User: The target is an ImmA/IrrE family metallo-endopeptidase from a Clostridiaceae bacterium: MYERLLSEAEDNDLEVICQPLKGKIKGLYCDKVIVINSNLPTTAEKTCVLAEELGHYYTSCGNIIDTTDTSNRKQEVKARRWAAKRLVPLKSIISAFKASCRNMCEVAEYIGVTEEFLRQAFETYSHIYGIFKEYGRYVIYFDPPGVFEWRENG

The starting binder is an antibody Fv: VH: QVQLLESGGGLVQPGRSLRLSCAASGFIFDDFNMHWVRQPPGKGLEWVSGSEYNGGRTVYADSVKGRFTISRDSAKNSLHLQMNSLRVEDTALYYCAKGDDIGDDDSDFSDVFDIWGQGTMVTVSS VL: AIRMTQSPSSLSASVGDRVTITCRASQSIGSSLNWYQQKPGKAPNLLIYAASSLQSGVPSRFSGSGSGTDFTLTISSLQPEDFATYYCQQTRRQPNTFGGGTKVEIK

Predicted starting complex, target first:
């Protein structure tokens, strides 16, 4: 997953740099450069950060630079939404259920993301779809999290 | 409750312009990809253009690139298609379609067209 | 662009028949294939997405299968309301492309 995202960044002529960053900053995106904090402890964390910064790249096309906190927050929401759909597609949630994952920690490990990122993805999907979304014979609940299978005649 | 209503079709001469509109209701407009799909009389479906959610990318079929421009008016929940330099082969019923990015894996604009409008007819004839 | 080839272009069948429609992609599209039904004078309706996932409200007599390049839509027991034109669509790569359609007619 991380290597696929690096390949995708390269295909868009984005430079990805790993270096220490101050404080709680995990990553940055500016002008075709992505910086990932080299102090991030796991591949899952690096993967989530890279996806969010790619989200900034993809969702900033035609972006209007705004000096207000509201515009900055809107841009962060857009980037997180893109990253959630990229790393936690609805099908991956169903696959984790089919692999007998029983809690958010197991689902996050199965998918290869942090539990924090997975919870953010469920929040994102809840805003888009409401409390549940149908996917084929499955129903995915976002709050509280759950996956159930529709059974015709039974 | 989810509805798409196209308008703006008509009869126009080659080389002229036409602007299509699609009014959307019953869903959070900016959260979904939106598309134009056309169907020439008696023929099959052809994807024309797509607009990614949240002001993302716009994409075009090669046959219309440089002539057509897709856009959104988020204040009015409307999708638009500006069609310039129209040709006889652009004659078709034009559908507005709502995309839902629930398709498989890592495809680009991995859309399912879950809601369609009834279409607006564009006839390009001299 | 990825070419989508549907077979047959038309068929005649009786109510109760099992109907099979095929769709072939010019390159692998994984499972990124949708099926639509269109009745005369109406907009298309989604039947199946992701090759085999049935859309809510679609009768269970419809099923989809396949992956890669070869896909099948099956109607297990044809009903009077199923006489329509059916289209496949790939969404793996831009531009999105549709098959040429399969018209299902009364025998």
């Amino acid at each position: 997953m991380y290597e696929r995202l690096l390949s995708e960044a390269e295909d868009n002529d984005l430079e990805v740099i790993c270096q220490p960053l101050k404080g709680k900053i995990k990553g940055l995106y500016c002008d075709k450069v992505i910086v990932i904090n080299s102090n991030l402890p796991t591949t899952a964390e690096k993967t989530c950060v890279l996806a969010e910064e790619l989200g900034h790249y993809y969702t900033s096309c035609g972006n209007i630079i705004d000096t207000t906190d509201t515009s900055n927050r809107k841009q962060e929401v857009k980037a997180r939404r893109w990253a959630a759909k990229r790393l936690v597609p609805l099908k991956s949630i169903i696959s984790a259920f089919k692999a007998s994952c029983r809690n958010m920690c197991e689902v996050a490990e199965y998918i290869g993301v942090t539990e924090e990122f997975l919870r953010q993805a469920f929040e994102t999907y809840s805003h888009i779809y409401g409390i549940f979304k149908e996917y084929g014979r499955y129903v995915i609940y976002f709050d509280p999290p759950g996956v159930f299978e529709w059974r015709e005649n039974g | 409750q989810v509805q798409l209503l196209e308008s703006g079709g008509g009869l126009v001469q080659p080389g002229r312009s036409l602007r299509l509109s699609c009014a959307a209701s019953g869903f959070i407009f900016d959260d979904f990809n939106m598309h134009w799909v056309r169907q020439p009389p008696g023929k099959g479906l052809e994807w024309v253009s797509g607009s990614e959610y949240n002001g993302g990318r716009t994409v075009y079929a090669d046959s219309v690139k440089g002539r057509f421009t897709i856009s959104r008016d988020s204040a009015k929940n409307s999708l638009h298609l500006q069609m310039n330099s129209l040709r006889v082969e652009d004659t078709a019923l034009y559908y507005c379609a709502k995309g839902d990015d629930i398709g498989d894996d890592d495809s680009d604009f991995s859309d399912v067209f879950d809601i369609w409008g009834q279409g607006t007819m564009v006839t390009v004839s001299s | 662009a990825i070419r989508m080839t549907q077979s047959p272009s038309s068929l005649s069948a009786s109510v109760g028949d099992r109907v099979t429609i095929t769709c072939r992609a010019s390159q692998s599209i994984g499972s990124s294939l949708n099926w639509y039904q269109q009745k005369p004078g109406k907009a298309p309706n989604l039947l199946i997405y992701a090759a085999s996932s049935l859309q809510s409200g679609v009768p269970s007599r419809f099923s989809g299968s396949g992956s890669g390049t070869d896909f099948t839509l099956t109607i297990s027991s044809l009903q009077p309301e199923d006489f329509a034109t059916y289209y496949c669509q790939q969404t793996r790569r831009q531009p999105n492309t549709f098959g040429g359609g399969t018209k299902v007619e009364i025998k």

Where does it sit?

Advisor: Every structure and binding outcome here comes from computation, not measurement. Numbering is sequential along each chain. HC and LC mark the binder's heavy and light chains, and unmarked residues are the target's.

The Fv lies across several helices and neighbouring strands. HC D31, HC D100 and HC D106 form salt bridges with R81, K133 and R4. HC F32 rests on I128 and Y129, while HC I102 and LC Y49 meet Y135.

User: Take each mutant as built on the best design so far. With HC I28L, HC Y53L and HC G103Y, would you expect a stronger or weaker binder?

Advisor: Far weaker, by prediction. Originally HC I28 grazes H127, HC Y53 lies against K85, and HC G103 in CDR-H3 brushes Y135. The mutant cannot be placed reliably, so no single change can be blamed.

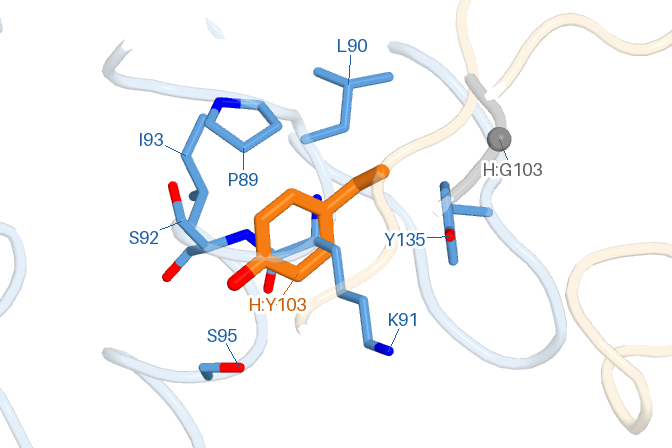
HC G103Y laid onto the earlier pose near K91 and Y135, with the old side chain gray, the new one orange and target residues blue. Each close-up shows one of several predicted models, with close polar atoms joined by dashes; the text counts only contacts that most of the models share.

User: Is the LC L54I mutant a poorer binder than the starting design?

Advisor: No, it is predicted to be better, and becomes the best design so far. In CDR-L2, leucine skims G136, and isoleucine skims R137 too. The pose shifts: HC Y53 moves from K85 to R81, and HC D31 gains a backbone hydrogen bond with R81. That repositioning may matter more than the light local contact.

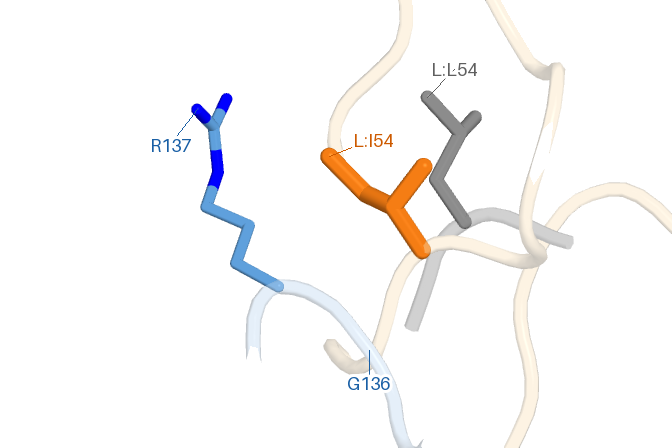
LC L54I beside target G136 and R137.

User: Does LC S53F strengthen the binder's hold?

Advisor: Yes, predicted binding strengthens, and the change is kept. This CDR-L2 serine hardly reaches Y135 and G136, whereas phenylalanine packs against both and K91. The ring probably covers surface that serine leaves exposed, outweighing the lost contact between HC I102 and L90.

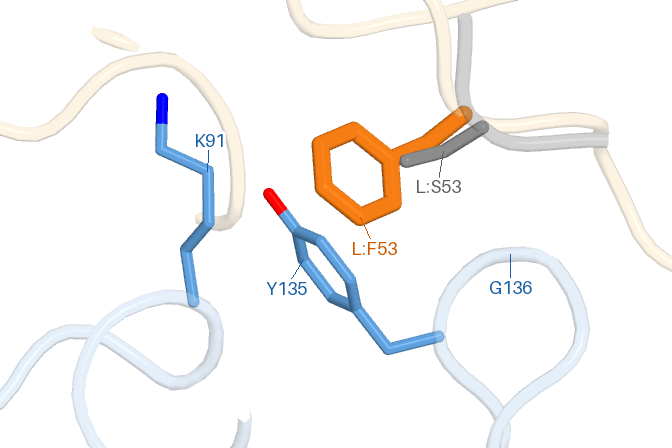
LC S53F with target K91, Y135 and G136.

User: Does binding get worse or better with HC G56S?

Advisor: Most likely neither, the model says, so it is not kept. The CDR-H2 glycine has no lasting contact. Serine hydrogen-bonds to the Y58 backbone and touches C61, but an exposed hydroxyl may gain little by trading water for protein.

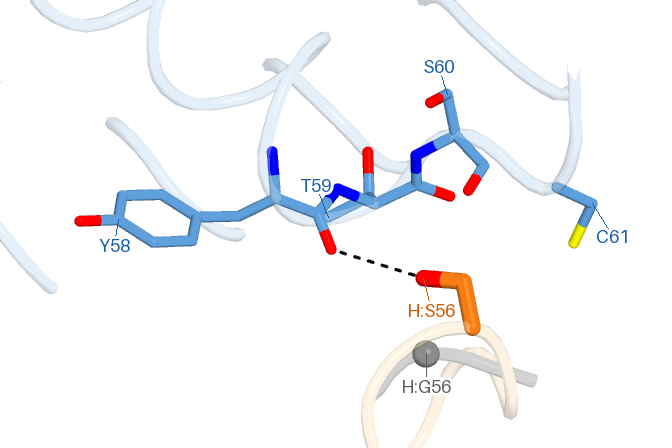
HC G56S near target Y58 and C61.

User: Would HC Y53W, HC D100I and LC F53N together make a stronger or weaker binder?

Advisor: A much weaker one is predicted, in a different pose. HC W53 leaves R81 for W82, K85 and R86. HC I100 only grazes K133, losing the aspartate's salt bridge there and its hydrogen bond to Y129. LC N53 gives up the ring's packing and just brushes E134. Either loss could hurt, but the effects cannot be separated.

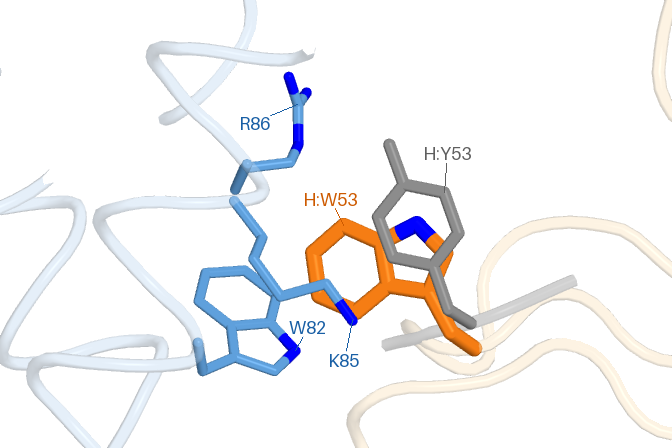
HC Y53W with target W82, K85 and R86, the old binder laid onto the new pose.

User: Is HC D105Y a poorer binder than the best design so far?

Advisor: No, it is computed to be about equivalent, and is set aside. This CDR-H3 aspartate touches P89 and makes a backbone hydrogen bond with R86. Tyrosine loses the bond but packs against K85 and P89, apparently an even trade.

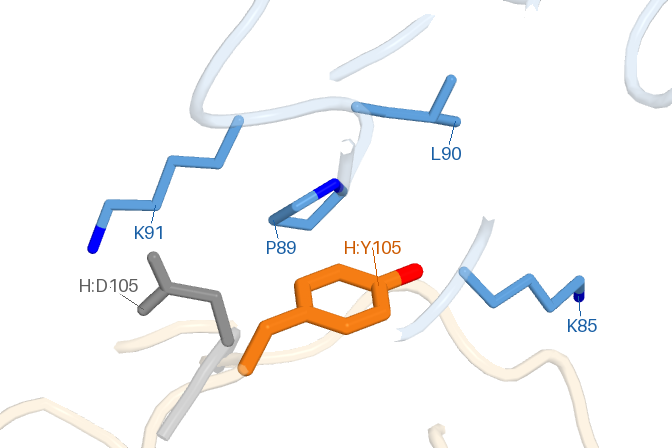
HC D105Y near target K85 and P89.

User: Do HC R57K, HC G103R and LC Y49K strengthen the hold?

Advisor: No, predicted binding gets far weaker, with no dependable pose. Beforehand, HC R57 rests on Y58, HC G103 skims Y135, and LC Y49 packs on Y135 and hydrogen-bonds to the G136 backbone. Added positive charge near a lysine-rich surface could be unwelcome, though no change is isolated.

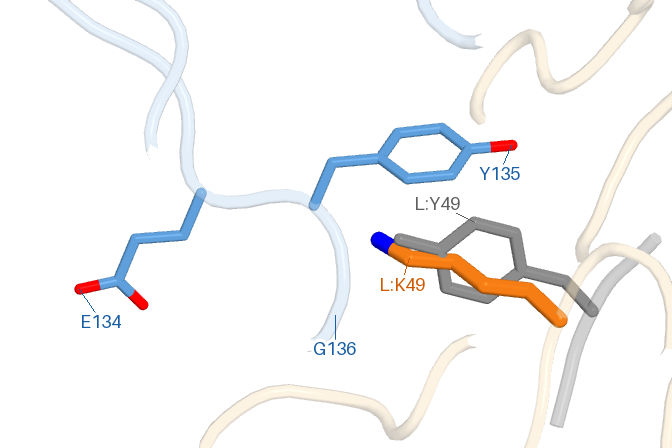
LC Y49K with target E134, Y135 and G136.

User: Is binding worse or better with HC Y53F, HC D105Y and LC I54L?

Advisor: Better, according to the prediction, and all three are carried forward. HC F53 extends its packing from R81 to W82 and K85. HC Y105 trades R86 and P89 for packing on K91 and S92 and a hydrogen bond to S95. LC 54 returns to leucine, loosening against G136. Nearby, HC E52 gains a hydrogen bond to W82, and HC D31 moves its backbone bond from R81 to K85. HC D105Y alone made no clear difference, so the gain may need the combination.

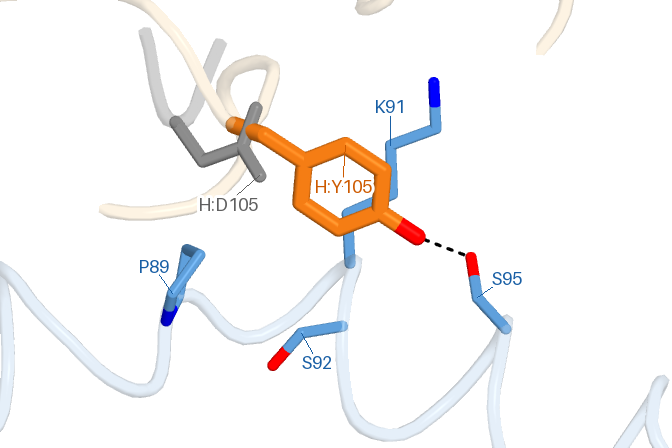
HC D105Y with target K91, S92 and S95.

User: Would you call a mutant with HC G56S, HC D104G and LC N96P stronger or weaker?

Advisor: Far weaker in the model. HC S56 meets T59 and K78 where glycine grazed Y58, and LC 96 makes no stable contact either way. HC D104 loses its salt bridge to K91, a plausible cause, though the HC E52 bond to W82 also disappears.

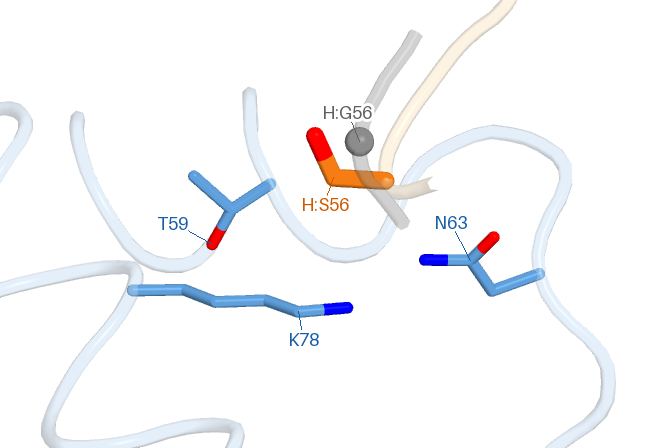
HC G56S near target T59 and K78, the old binder laid onto the new pose.

User: Is HC D104G alone a poorer binder than the best design so far?

Advisor: Yes, predicted to be much poorer. The K91 salt bridge gives way to a faint touch on P89, and HC D101 loses a hydrogen bond to Y129. Glycine removes the charge and may also loosen CDR-H3.

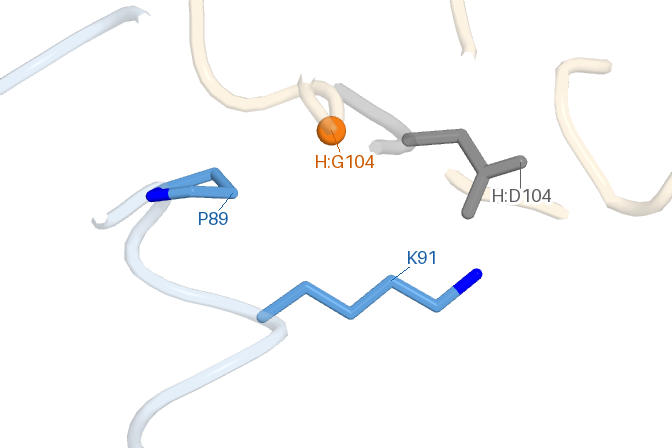
HC D104G near target P89 and K91.

User: Does HC N54A strengthen the hold?

Advisor: No, modelled binding drops sharply. Asparagine and alanine both pack against K78, so the contacts do not explain it. Asparagine might help shape the CDR-H2 turn.

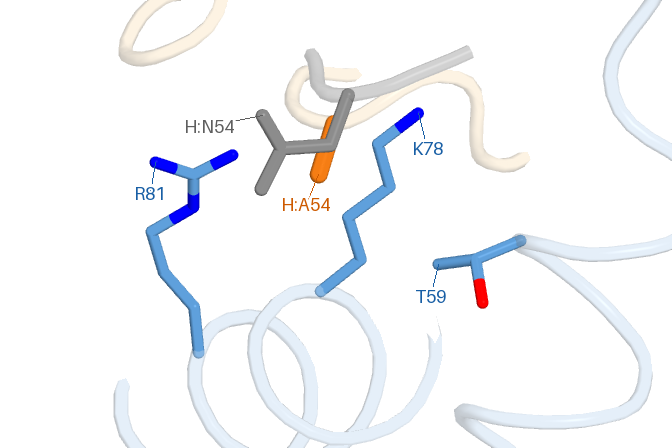
HC N54A with target T59, K78 and R81.

User: Does binding get worse or better with HC D31F?

Advisor: Worse, the prediction suggests. In CDR-H1, phenylalanine adds packing on Y125 and Y129 but forfeits the R81 salt bridge. The pose shifts, and although HC D30 pairs with K78, HC E52 loses its bond to W82 and HC N54 leaves K78. Extra hydrophobic contact apparently cannot repay these losses.

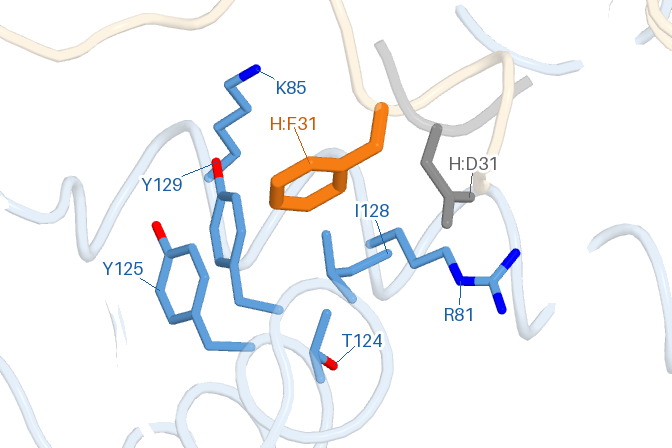
HC D31F with target R81, K85, Y125, I128 and Y129.

User: Would HC D104W give a stronger or weaker binder?

Advisor: A far weaker one is expected. Tryptophan packs against K91 and Y135 but cannot form the K91 salt bridge, and HC D101 loses its salt bridge to K85 and a hydrogen bond to Y129. With both glycine and tryptophan faring badly, the carboxylate seems to be what counts.

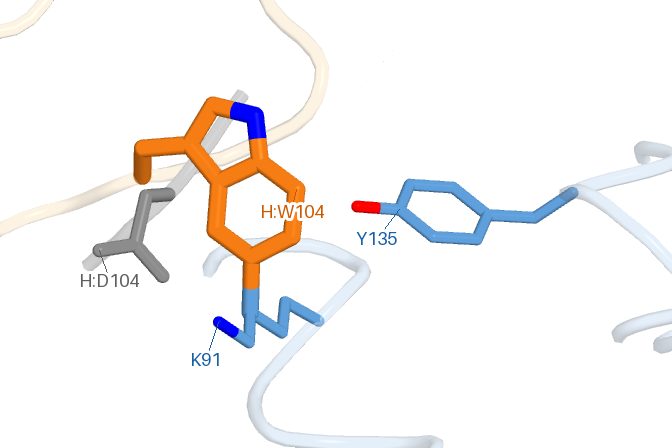
HC D104W with target K91 and Y135.

User: Is HC E52W a poorer binder than the best design so far?

Advisor: Yes, far poorer by prediction. This CDR-H2 glutamate hydrogen-bonds to W82, whereas tryptophan only leans on it, and HC D101 again loses a bond to Y129. A compact polar partner probably suits W82 better than another bulky ring.

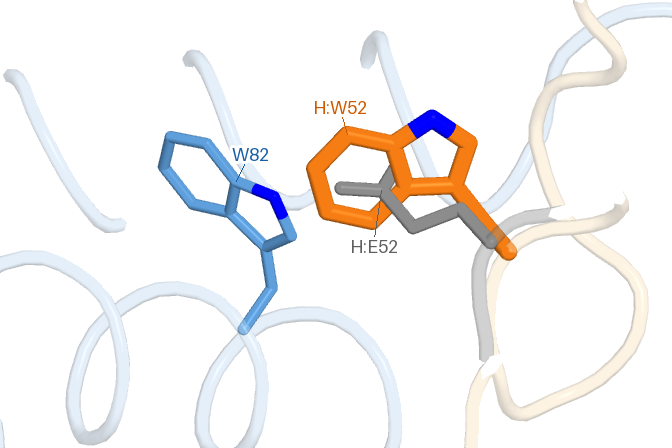
HC E52W beside target W82.

User: Does LC Y49K by itself strengthen the hold?

Advisor: No, computed binding gets much weaker. At this framework position, lysine still lies against Y135 but lacks tyrosine's hydrogen bond to the G136 backbone. HC D101 also loses its K85 salt bridge and a bond to Y129, so the tyrosine may help seat the whole interface.

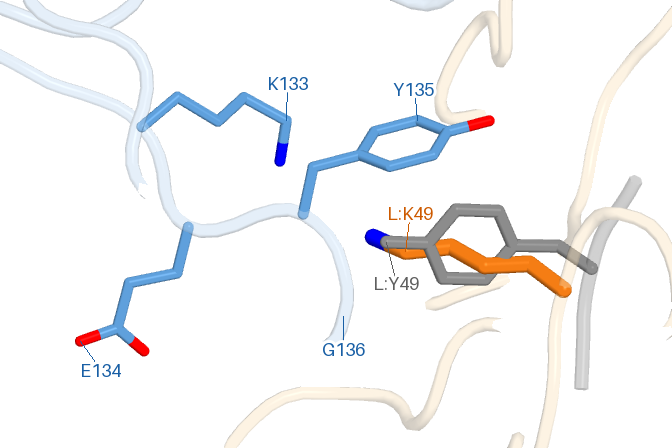
LC Y49K with target Y135 and G136.

User: Is binding worse or better with HC G56S, HC D104G and LC I29V?

Advisor: Much worse, as modelled. HC 56 loses its slight touch on Y58, and LC 29 stays out of contact. The K91 salt bridge goes, as do hydrogen bonds from HC E52 to W82 and HC D101 to Y129. HC D104G, damaging alone, could account for the result.

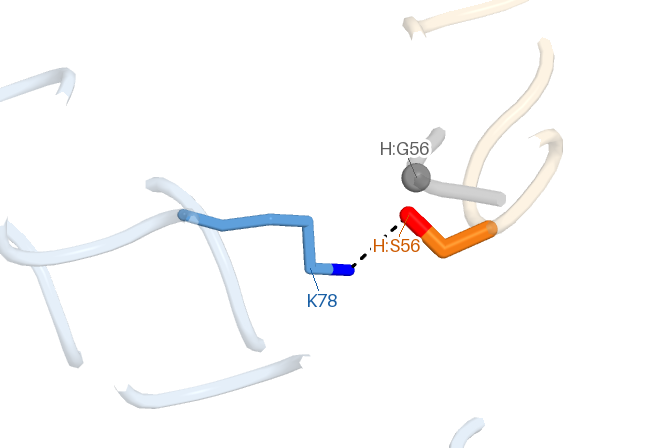
HC G56S near target K78, the old binder laid onto the new pose.

User: Would HC G103P make a stronger or weaker binder?

Advisor: Far weaker, by prediction. Glycine only skims K91 and Y135, and proline keeps no stable contact, yet HC D101 loses its K85 salt bridge and a bond to Y129. CDR-H3 may need a backbone shape that glycine allows, which would also fit the tyrosine and arginine mutants here.

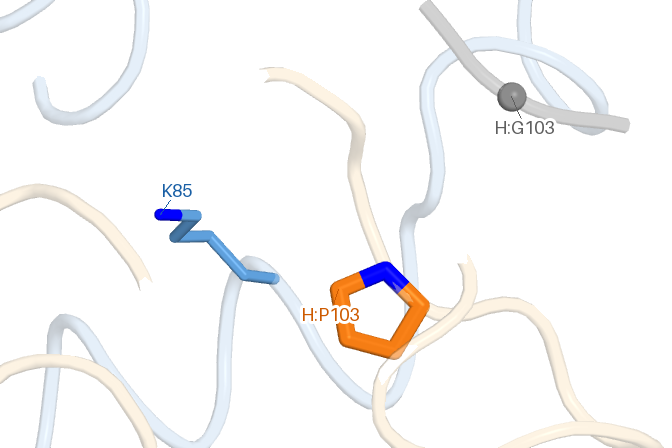
HC G103P near target K85, the old binder laid onto the new pose.

User: Which design is best overall?

Advisor: The one carrying HC Y53F, HC D105Y and LC S53F: VH: QVQLLESGGGLVQPGRSLRLSCAASGFIFDDFNMHWVRQPPGKGLEWVSGSEFNGGRTVYADSVKGRFTISRDSAKNSLHLQMNSLRVEDTALYYCAKGDDIGDYDSDFSDVFDIWGQGTMVTVSS VL: AIRMTQSPSSLSASVGDRVTITCRASQSIGSSLNWYQQKPGKAPNLLIYAASFLQSGVPSRFSGSGSGTDFTLTISSLQPEDFATYYCQQTRRQPNTFGGGTKVEIK

It is predicted to bind far better than the starting design, with a confidently modelled interface.

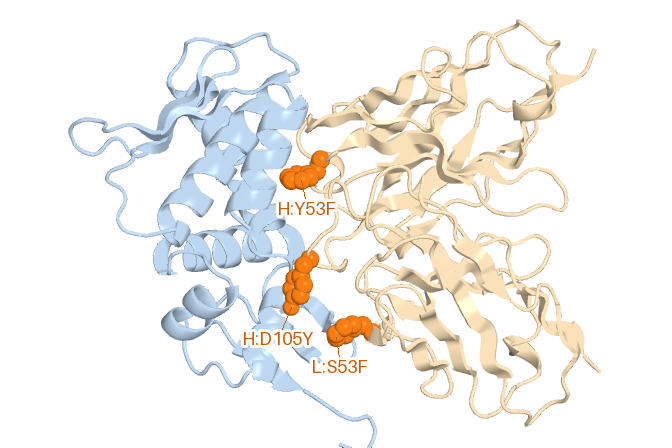
The final complex, with the target pale blue, the binder pale orange and side chains that differ from the start as orange spheres.

User: What does this target want from a binder?

Advisor: The predictions favor acidic side chains facing its basic ones: HC D31 at R81, HC D104 at K91, HC D101 at K85 and HC D100 at K133. The last two also hydrogen-bond to Y129, though neither is changed alone. Several of the weakest mutants disturb HC D101 from elsewhere.

They favor aromatic rings at LC F53, over K91 and Y135, and at LC Y49, which also reaches the G136 backbone. HC F53 on R81, W82 and K85, and HC Y105 near S92 and S95, are supported only in combination. HC E52 is best kept as a hydrogen-bond partner for W82, along with HC N54 and the flexible HC G103.

They argue against trading salt bridges or hydrogen bonds for bulky rings at HC 31, HC 52 or HC 104, stripping HC 104 to glycine, putting lysine at LC 49, or stiffening HC 103 with proline.